# Designing a minibinder against a SAM domain-containing protein

The target is a SAM domain-containing protein from Eumalacostraca.

Target sequence: MTMTLGVEAAQAPKTKGKLTRPKPCYLWSTADVQKWFKRHCSEYFQLYSHLLIHHDITGKALVRMTEGTLIRLGITHPEHLEAIWREILKLRLKADIQEMKEIEMSSRI

Starting binder sequence: SKEEEIKHLKLVIKAIEENPEENLKDYLEDYGKKGFSKKEIEEFFKKEFKENLRIGKKFLKEAKQ

Here is the predicted structure of the unmutated complex.
């Protein structure tokens, strides 16, 4: 289960496991990317979500995107491009934090 | 280069400090789906926020040395 899914119904059973860190974005499926896009780029979801589906954009691909790749996908309006690019940059920085935690756990800094 | 690494780490720390409410909303939605209470999720988020900030500042300190 990805951490970008919506909330469960108002009442949830206490069958959960231990609280653990969310799945890193570079492990996201195309469905996870769609949920992220709807949540964080909601203004642009109707306009552009089909482009991400059509090109099978996974989280791995998403975090490696540049403004140039977004333009080649068909996101060319400057204001839309900037807003979507900013959200992608936030994802990259979160991935960097996760990598730093992994480095520290495997060694001392 | 060393200067580029320091610049990047400062951006990482800035991102942690500027977006806590958005990240908390994501946690509440996702972990609520798994049956955790709001209080449990908020406590976990606070621990993660502190840990993220500590790690970023630690890497920044080491990069400056």
């Amino acid at each position: 289960m990805t951490m970008t899914l919506g909330v469960e119904a108002a009442q949830a059973p206490k069958t959960k496991g231990k609280l653990t860190r969310p799945k890193p974005c570079y492990l996201w499926s195309t469905a996870d990317v769609q949920k992220w896009f709807k949540r964080h780029c909601s203004e642009y979801f109707q306009l552009y979500s089909h482009l991400l589906i059509h090109h099978d954009i996974t989280g791995k691909a998403l975090v490696r995107m540049t403004e140039g790749t977004l333009i080649r996908l068909g996101i060319t309006h400057p204001e839309h491009l900037e807003a979507i690019w900013r959200e992608i940059l936030k994802l990259r920085l979160k991935a960097d934090i996760q990598e730093m935690k992994e480095i520290e756990m495997s060694s001392r800094i | 280069s060393k200067e580029e690494e320091i610049k990047h780490l400062k951006l990482v720390i800035k991102a942690i400090e500027e977006n806590p409410e958005e990240n908390l909303k994501d946690y509440l939605e996702d972990y609520g789906k798994k049956g955790f209470s709001k209080k449990e999720i908020e406590e976990f988020f606070k621990k993660e926020f502190k840990e993220n900030l500590r790690i970023g500042k630690k890497f920044l300190k080491e990069a400056k040395q």

All structures and all gains or losses in binding described here are computed predictions, untested by experiment.

## The binder's two helices and connecting loop

Q: What do the replacements H8F and K34D do to the starting binder, the first reference?

A: The candidate underperforms in silico. In helix 1, binder His8 hydrogen-bonds to target Asp96, whereas Phe8 can only rest against Asp96 and Leu93. Position 34 is marginal to the interface either way. Depriving a carboxylate of its polar partner may be the cost, though the two replacements cannot be separated.

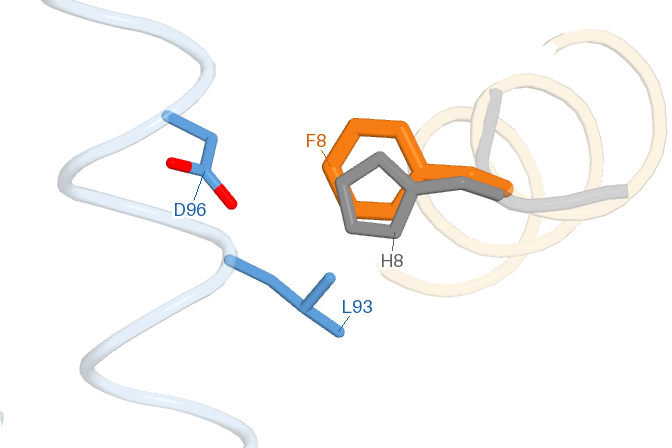
H8F beside target Leu93 and Asp96, with the old side chain gray, the new one orange and target residues blue. Here and below, any dashes link polar atoms that lie close in one sampled model; a bond that most other predictions lack is treated as absent in the text.

Q: How does K34H with E40I fare?

A: It is computed to be strongly unfavorable, and no reliable bound arrangement emerges. Binder Lys34 and Glu40 only graze the target loop around Lys16, so their contacts do not explain so large a loss.

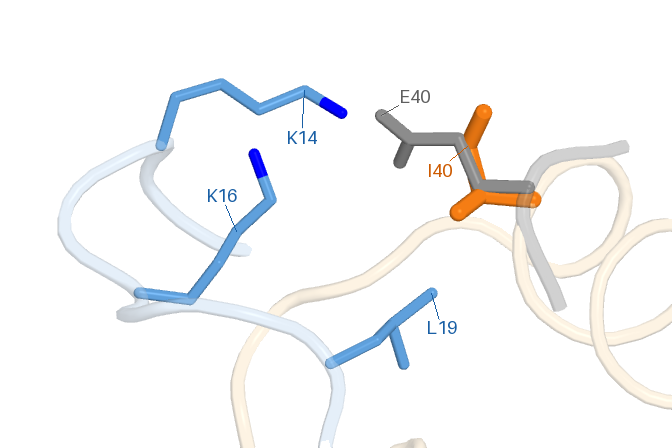
E40I overlaid on the reference pose, near target Lys14, Lys16 and Leu19.

Q: What happens when F36S and F59V replace two phenylalanines?

A: This candidate underperforms by a wide margin in silico. In the binder's loop, Phe36 lies against target Lys16, Gly17 and Leu19, while Ser36 hardly reaches Leu19. In helix 2, Val59 keeps Phe59's contact with target Met100 but loses Ile103. The binder also shifts, suggesting that one or both rings help seat it.

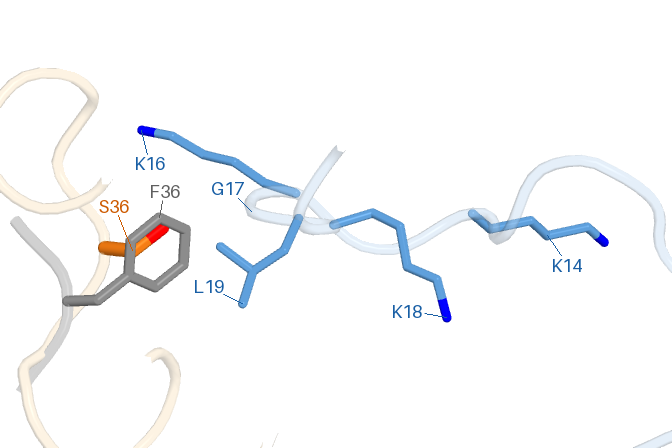
F36S beside the target stretch from Lys14 to Leu19.

Q: And the two leucine replacements V12L and F59L?

A: Together they are computed to be very unfavorable. The binder moves: residue 12 leaves target Ile97 for Leu89, Lys90 and Leu93, and residue 59 leaves Met100 and Ile103 for Asp96 and Ile97. Binder His8, Leu9 and Ile16 lose their contacts too. Both replacements are hydrophobic, so shape is the likelier problem.

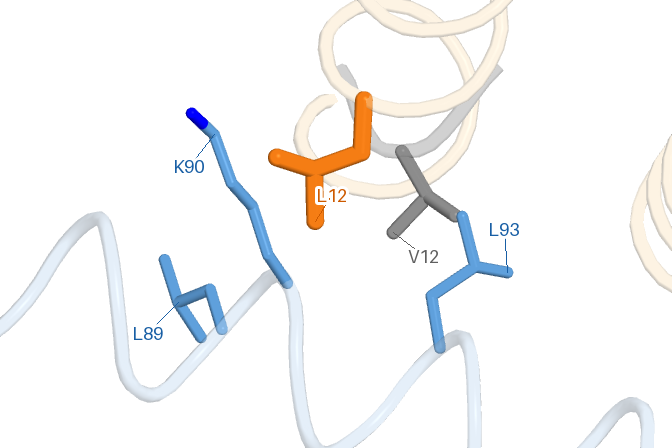
V12L near target Leu89, Lys90 and Leu93, with the old binder overlaid on the new pose.

## Along the target helix bearing Ile97 and Met100

Q: What comes of pairing K33E with I55V?

A: The pair outperforms the reference in silico, and both replacements are carried forward. Binder Lys33 sits near target Lys35, a like charge, and Glu33 turns that encounter into a salt bridge. Ile55 touches target Met100 and Glu104, while the smaller Val55 settles against Ile97, Met100 and Lys101. The charge reversal is a plausible source of the gain, but repacking may contribute.

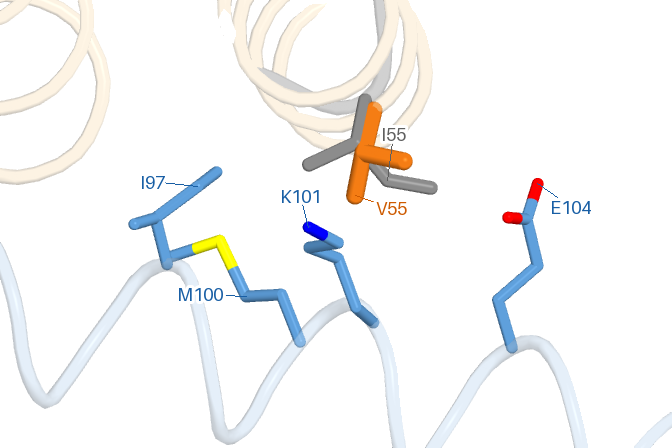
I55V among target Ile97, Met100, Lys101 and Glu104.

Q: How do A15F and N52S affect this new reference?

A: They are computed to be favorable, and this candidate becomes the reference. Binder Ala15 reaches only target Leu93, whereas Phe15 also covers Lys90 and Lys94, whose long carbon chains can support a ring. Ser52 preserves Asn52's hydrogen bond to target Lys101 and its contact with Ile97. Binder Glu48 also regains its hold on target Arg21. Broader packing probably helps, although neither replacement is tested alone.

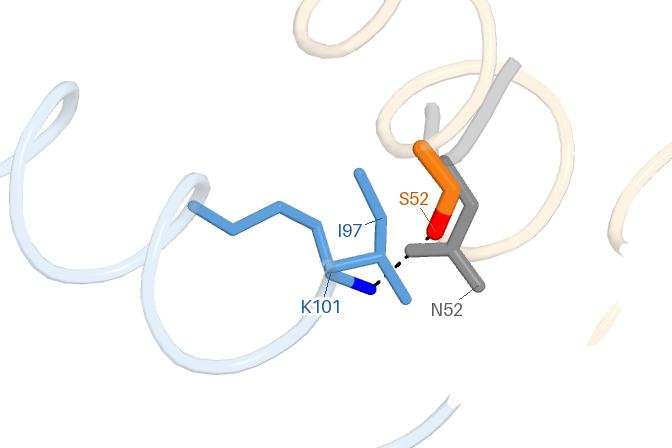
N52S next to target Ile97 and Lys101.

Q: What if E22D and V55D introduce two aspartates?

A: The result is computed to be highly unfavorable, and the binder cannot be placed with confidence. In the reference, binder Glu22 hydrogen-bonds to target His40 and pairs with Lys90, partners that a shorter side chain may struggle to span. Asp55 would put a negative charge against the target's nonpolar Met100 and acidic Glu104. Either could be disruptive.

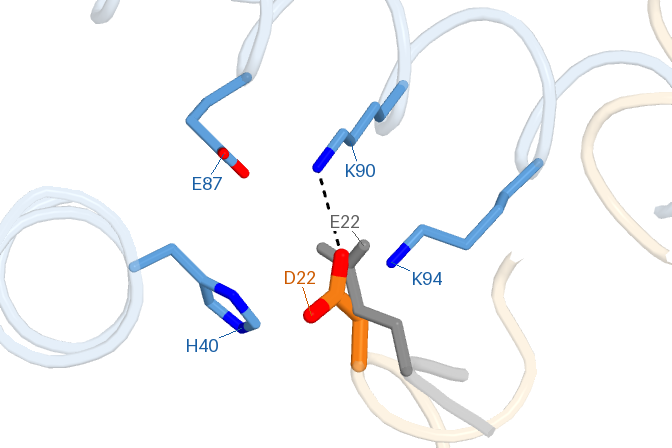
E22D with target His40, Glu87, Lys90 and Lys94.

## The target's loop and charged patches

Q: Where do E40R and F44Y lead?

A: The candidate is computed to be roughly neutral, so the reference stays. Binder Tyr44 retains Phe44's packing against target Leu19 and Thr20 and adds a hydrogen bond to the backbone of Arg21. Arg40, like Glu40, only brushes the target loop. The new bond may simply repay the cost of taking a polar group out of water.

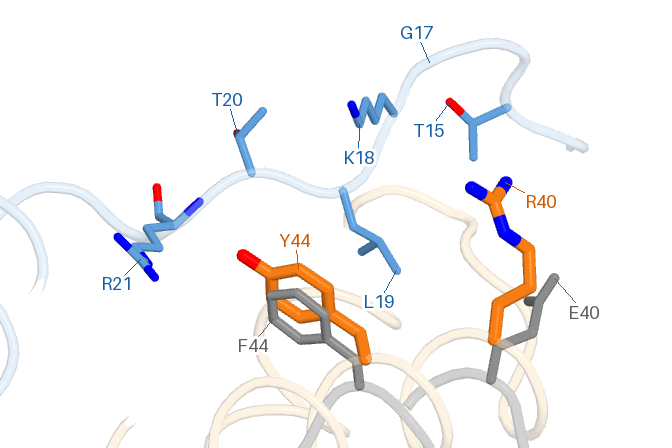
F44Y and E40R along target Thr15 and Gly17 through Arg21.

Q: What is the effect of F15D with E29Q?

A: In silico, it underperforms. Binder Asp15 forms salt bridges with target Lys90 and Lys94 but gives up the ring's packing against Leu93 and Lys94. Gln29 offers target Arg39 a hydrogen bond in place of Glu29's salt bridge, and binder Asp26, Glu33 and Glu51 each lose an ion pairing. New salt bridges apparently do not make up for all that is surrendered.

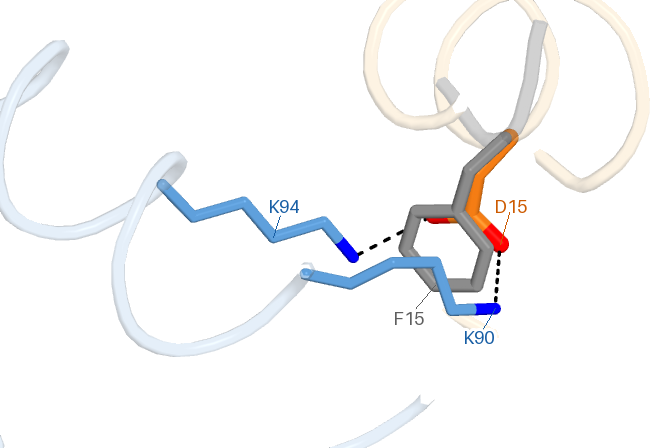
F15D near target Lys90 and Lys94, with the old binder overlaid on the new pose.

Q: How does a candidate with E48K and F59Y compare?

A: It underperforms severely in silico, with no dependable model of the complex. Binder Glu48 bridges target Arg21 and Lys101, so a lysine there would probably be repelled. Tyr59 would add a hydroxyl where Phe59 meets the nonpolar target residues Met100 and Ile103. The share of each is unknown.

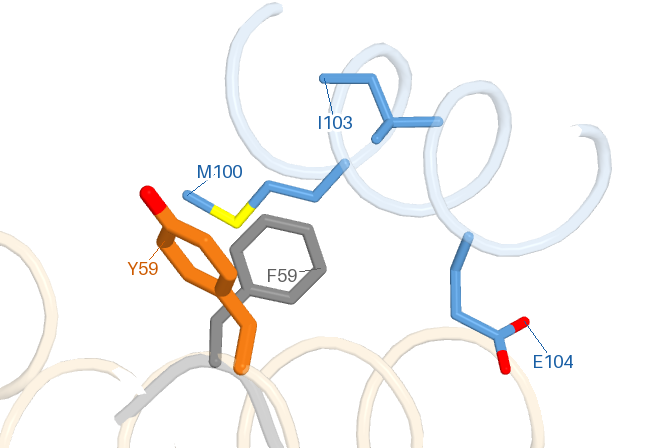
F59Y overlaid on the reference pose, beside target Met100, Ile103 and Glu104.

Q: What about the aromatic replacements D26Y and K34W?

A: These are computed to be unfavorable. Binder Asp26 pairs with target Arg39 and Lys94 and hydrogen-bonds to His40. Tyr26 instead leans on Glu8, Arg39 and His40 and bonds to the Arg39 backbone. Trp34 gains contact with target Ala12, Pro13 and Lys14, but binder Glu22 and Glu33 lose salt bridges. The added surface seems worth less than the charge network it disturbs.

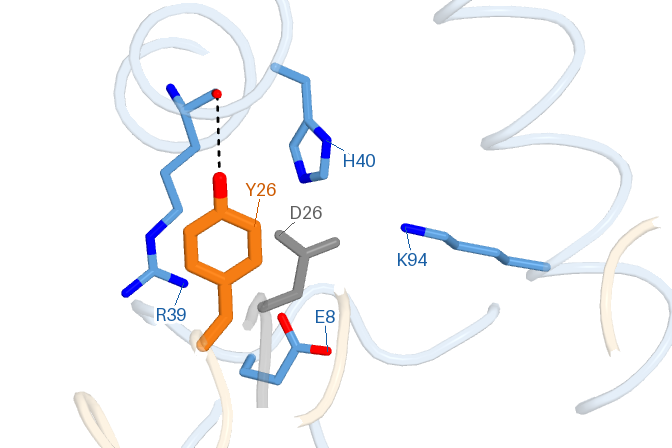
D26Y among target Glu8, Arg39, His40 and Lys94.

Q: What follows from I41P and R54Q in helix 2?

A: The combination is computed to be sharply unfavorable and yields no trustworthy pose. Binder Ile41 has no lasting target contact, but proline lacks the backbone hydrogen that a helix needs and may distort the fold. Gln54 would also forfeit Arg54's salt bridge to target Glu104, even as it removes a like charge near Arg108.

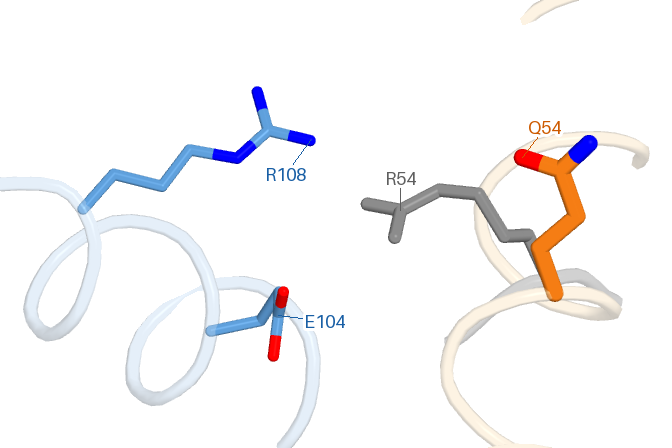
R54Q beside target Glu104 and Arg108.

Q: How does the binder respond to D26R and E29Y?

A: It greatly underperforms the reference in silico. Binder Arg26 keeps a hydrogen bond to target His40 and pairs with Glu87, but lies close to the positive Lys90. Tyr29 still touches target Arg39, yet neither position now forms a salt bridge with it, although binder Glu33 does. Like the earlier candidates altered at 26 or 29, this suggests that the patch prefers acids.

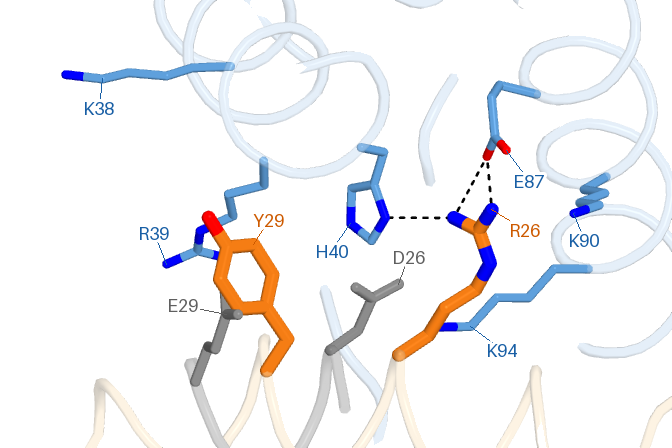
D26R and E29Y near target Arg39, His40, Glu87, Lys90 and Lys94.

## Nonpolar contacts around target Leu19 and Ile97

Q: What do F36L and F44V bring?

A: They are computed to be unfavorable. Between them, binder Phe36 and Phe44 cover target Lys16, Leu19, Thr20 and Arg21, whereas Leu36 and Val44 merely skim that loop. As with the candidate containing Ser36, smaller side chains appear to lack the necessary reach, even when they are hydrophobic.

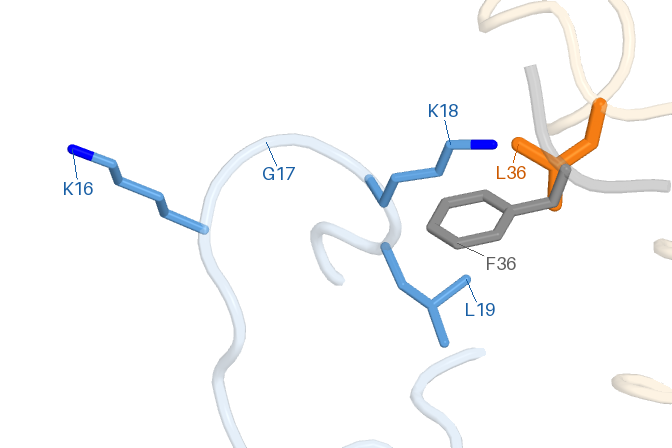
F36L beside target Lys16, Gly17, Lys18 and Leu19.

Q: How does V12I with E48M turn out?

A: In silico, this candidate underperforms heavily. Binder Ile12 keeps Val12's contact with target Ile97 and adds Met100. Met48 still lies against target Arg21 but cannot form salt bridges with it or with Lys101. Since the candidate containing E48K also fares poorly, the missing negative charge is the leading suspect, though Ile12 cannot be cleared.

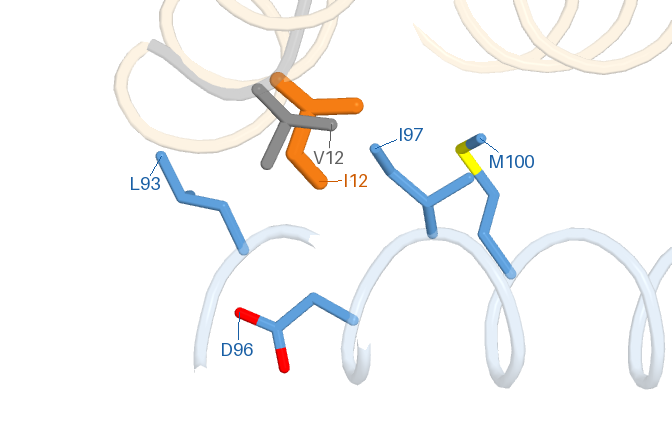
V12I among target Leu93, Asp96, Ile97 and Met100.

Q: What results when V12L is combined with P20R?

A: The candidate outperforms the reference in silico, and both replacements are kept. Binder Leu12 extends beyond target Ile97 to Leu93 and Asp96, and binder Phe15 now reaches Ile97 too, though Leu9 loses target Met100. Position 20 makes no persistent target contact before or after, but removing proline may steady helix 1. The earlier loss with V12L may therefore reflect F59L or the different reference.

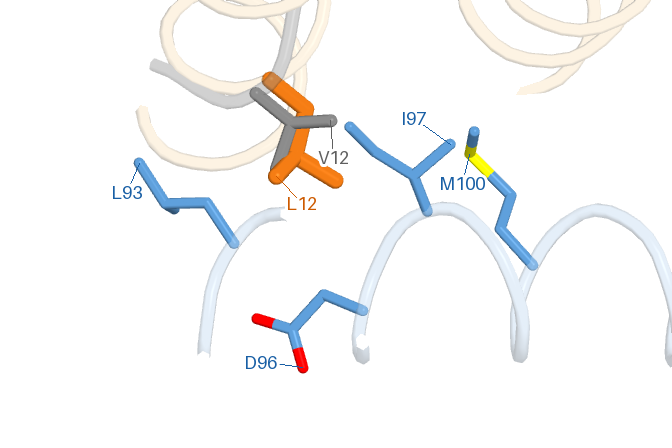
V12L among target Leu93, Asp96, Ile97 and Met100.

## The whole interface

This last candidate is the best overall. It carries V12L, A15F, P20R, K33E, N52S and I55V, far outperforms the starting binder in silico, and has a confidently predicted interface.

Final binder sequence: SKEEEIKHLKLLIKFIEENREENLKDYLEDYGEKGFSKKEIEEFFKKEFKESLRVGKKFLKEAKQ

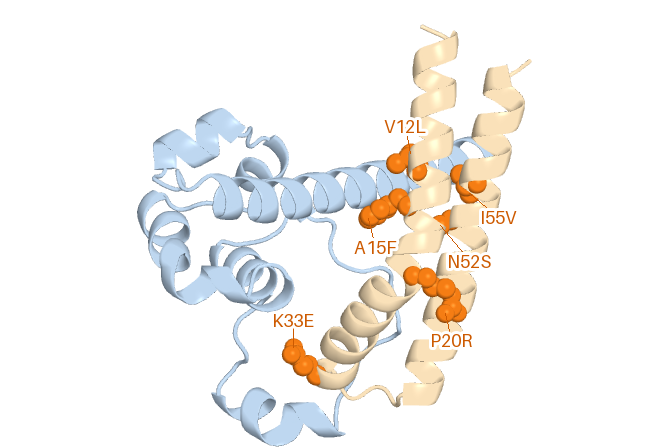
The final complex, with the target pale blue, the binder pale orange and side chains that differ from the start as orange spheres.

The predictions favor a well-fitted hydrophobic face against target Leu93, Ile97, Met100 and Ile103, supplied by binder Leu12, Phe15, Ile16, Val55 and Phe59. Alongside it, binder His8 and Ser52 provide hydrogen bonds to target Asp96 and Lys101. Against the target loop around Leu19, they favor aromatic rings at binder positions 36 and 44, with tyrosine apparently tolerated at 44.

They also favor acids opposite the target's basic residues. Binder Glu22, Asp26, Glu29, Asp30 and Glu33 face target Lys35, Arg39, Lys90 and Lys94, and binder Glu48 links target Arg21 and Lys101. At target Glu104 the pattern reverses, with binder Arg54 and Lys58 supplying positive charge.

Because the replacements come in pairs, advice on any single position is an inference. With that limit, the predictions argue against removing the binder's acids at 26, 29 and 48, putting charge into packing positions 15 and 55, shrinking the rings at 36, 44 and 59, or introducing proline into a helix.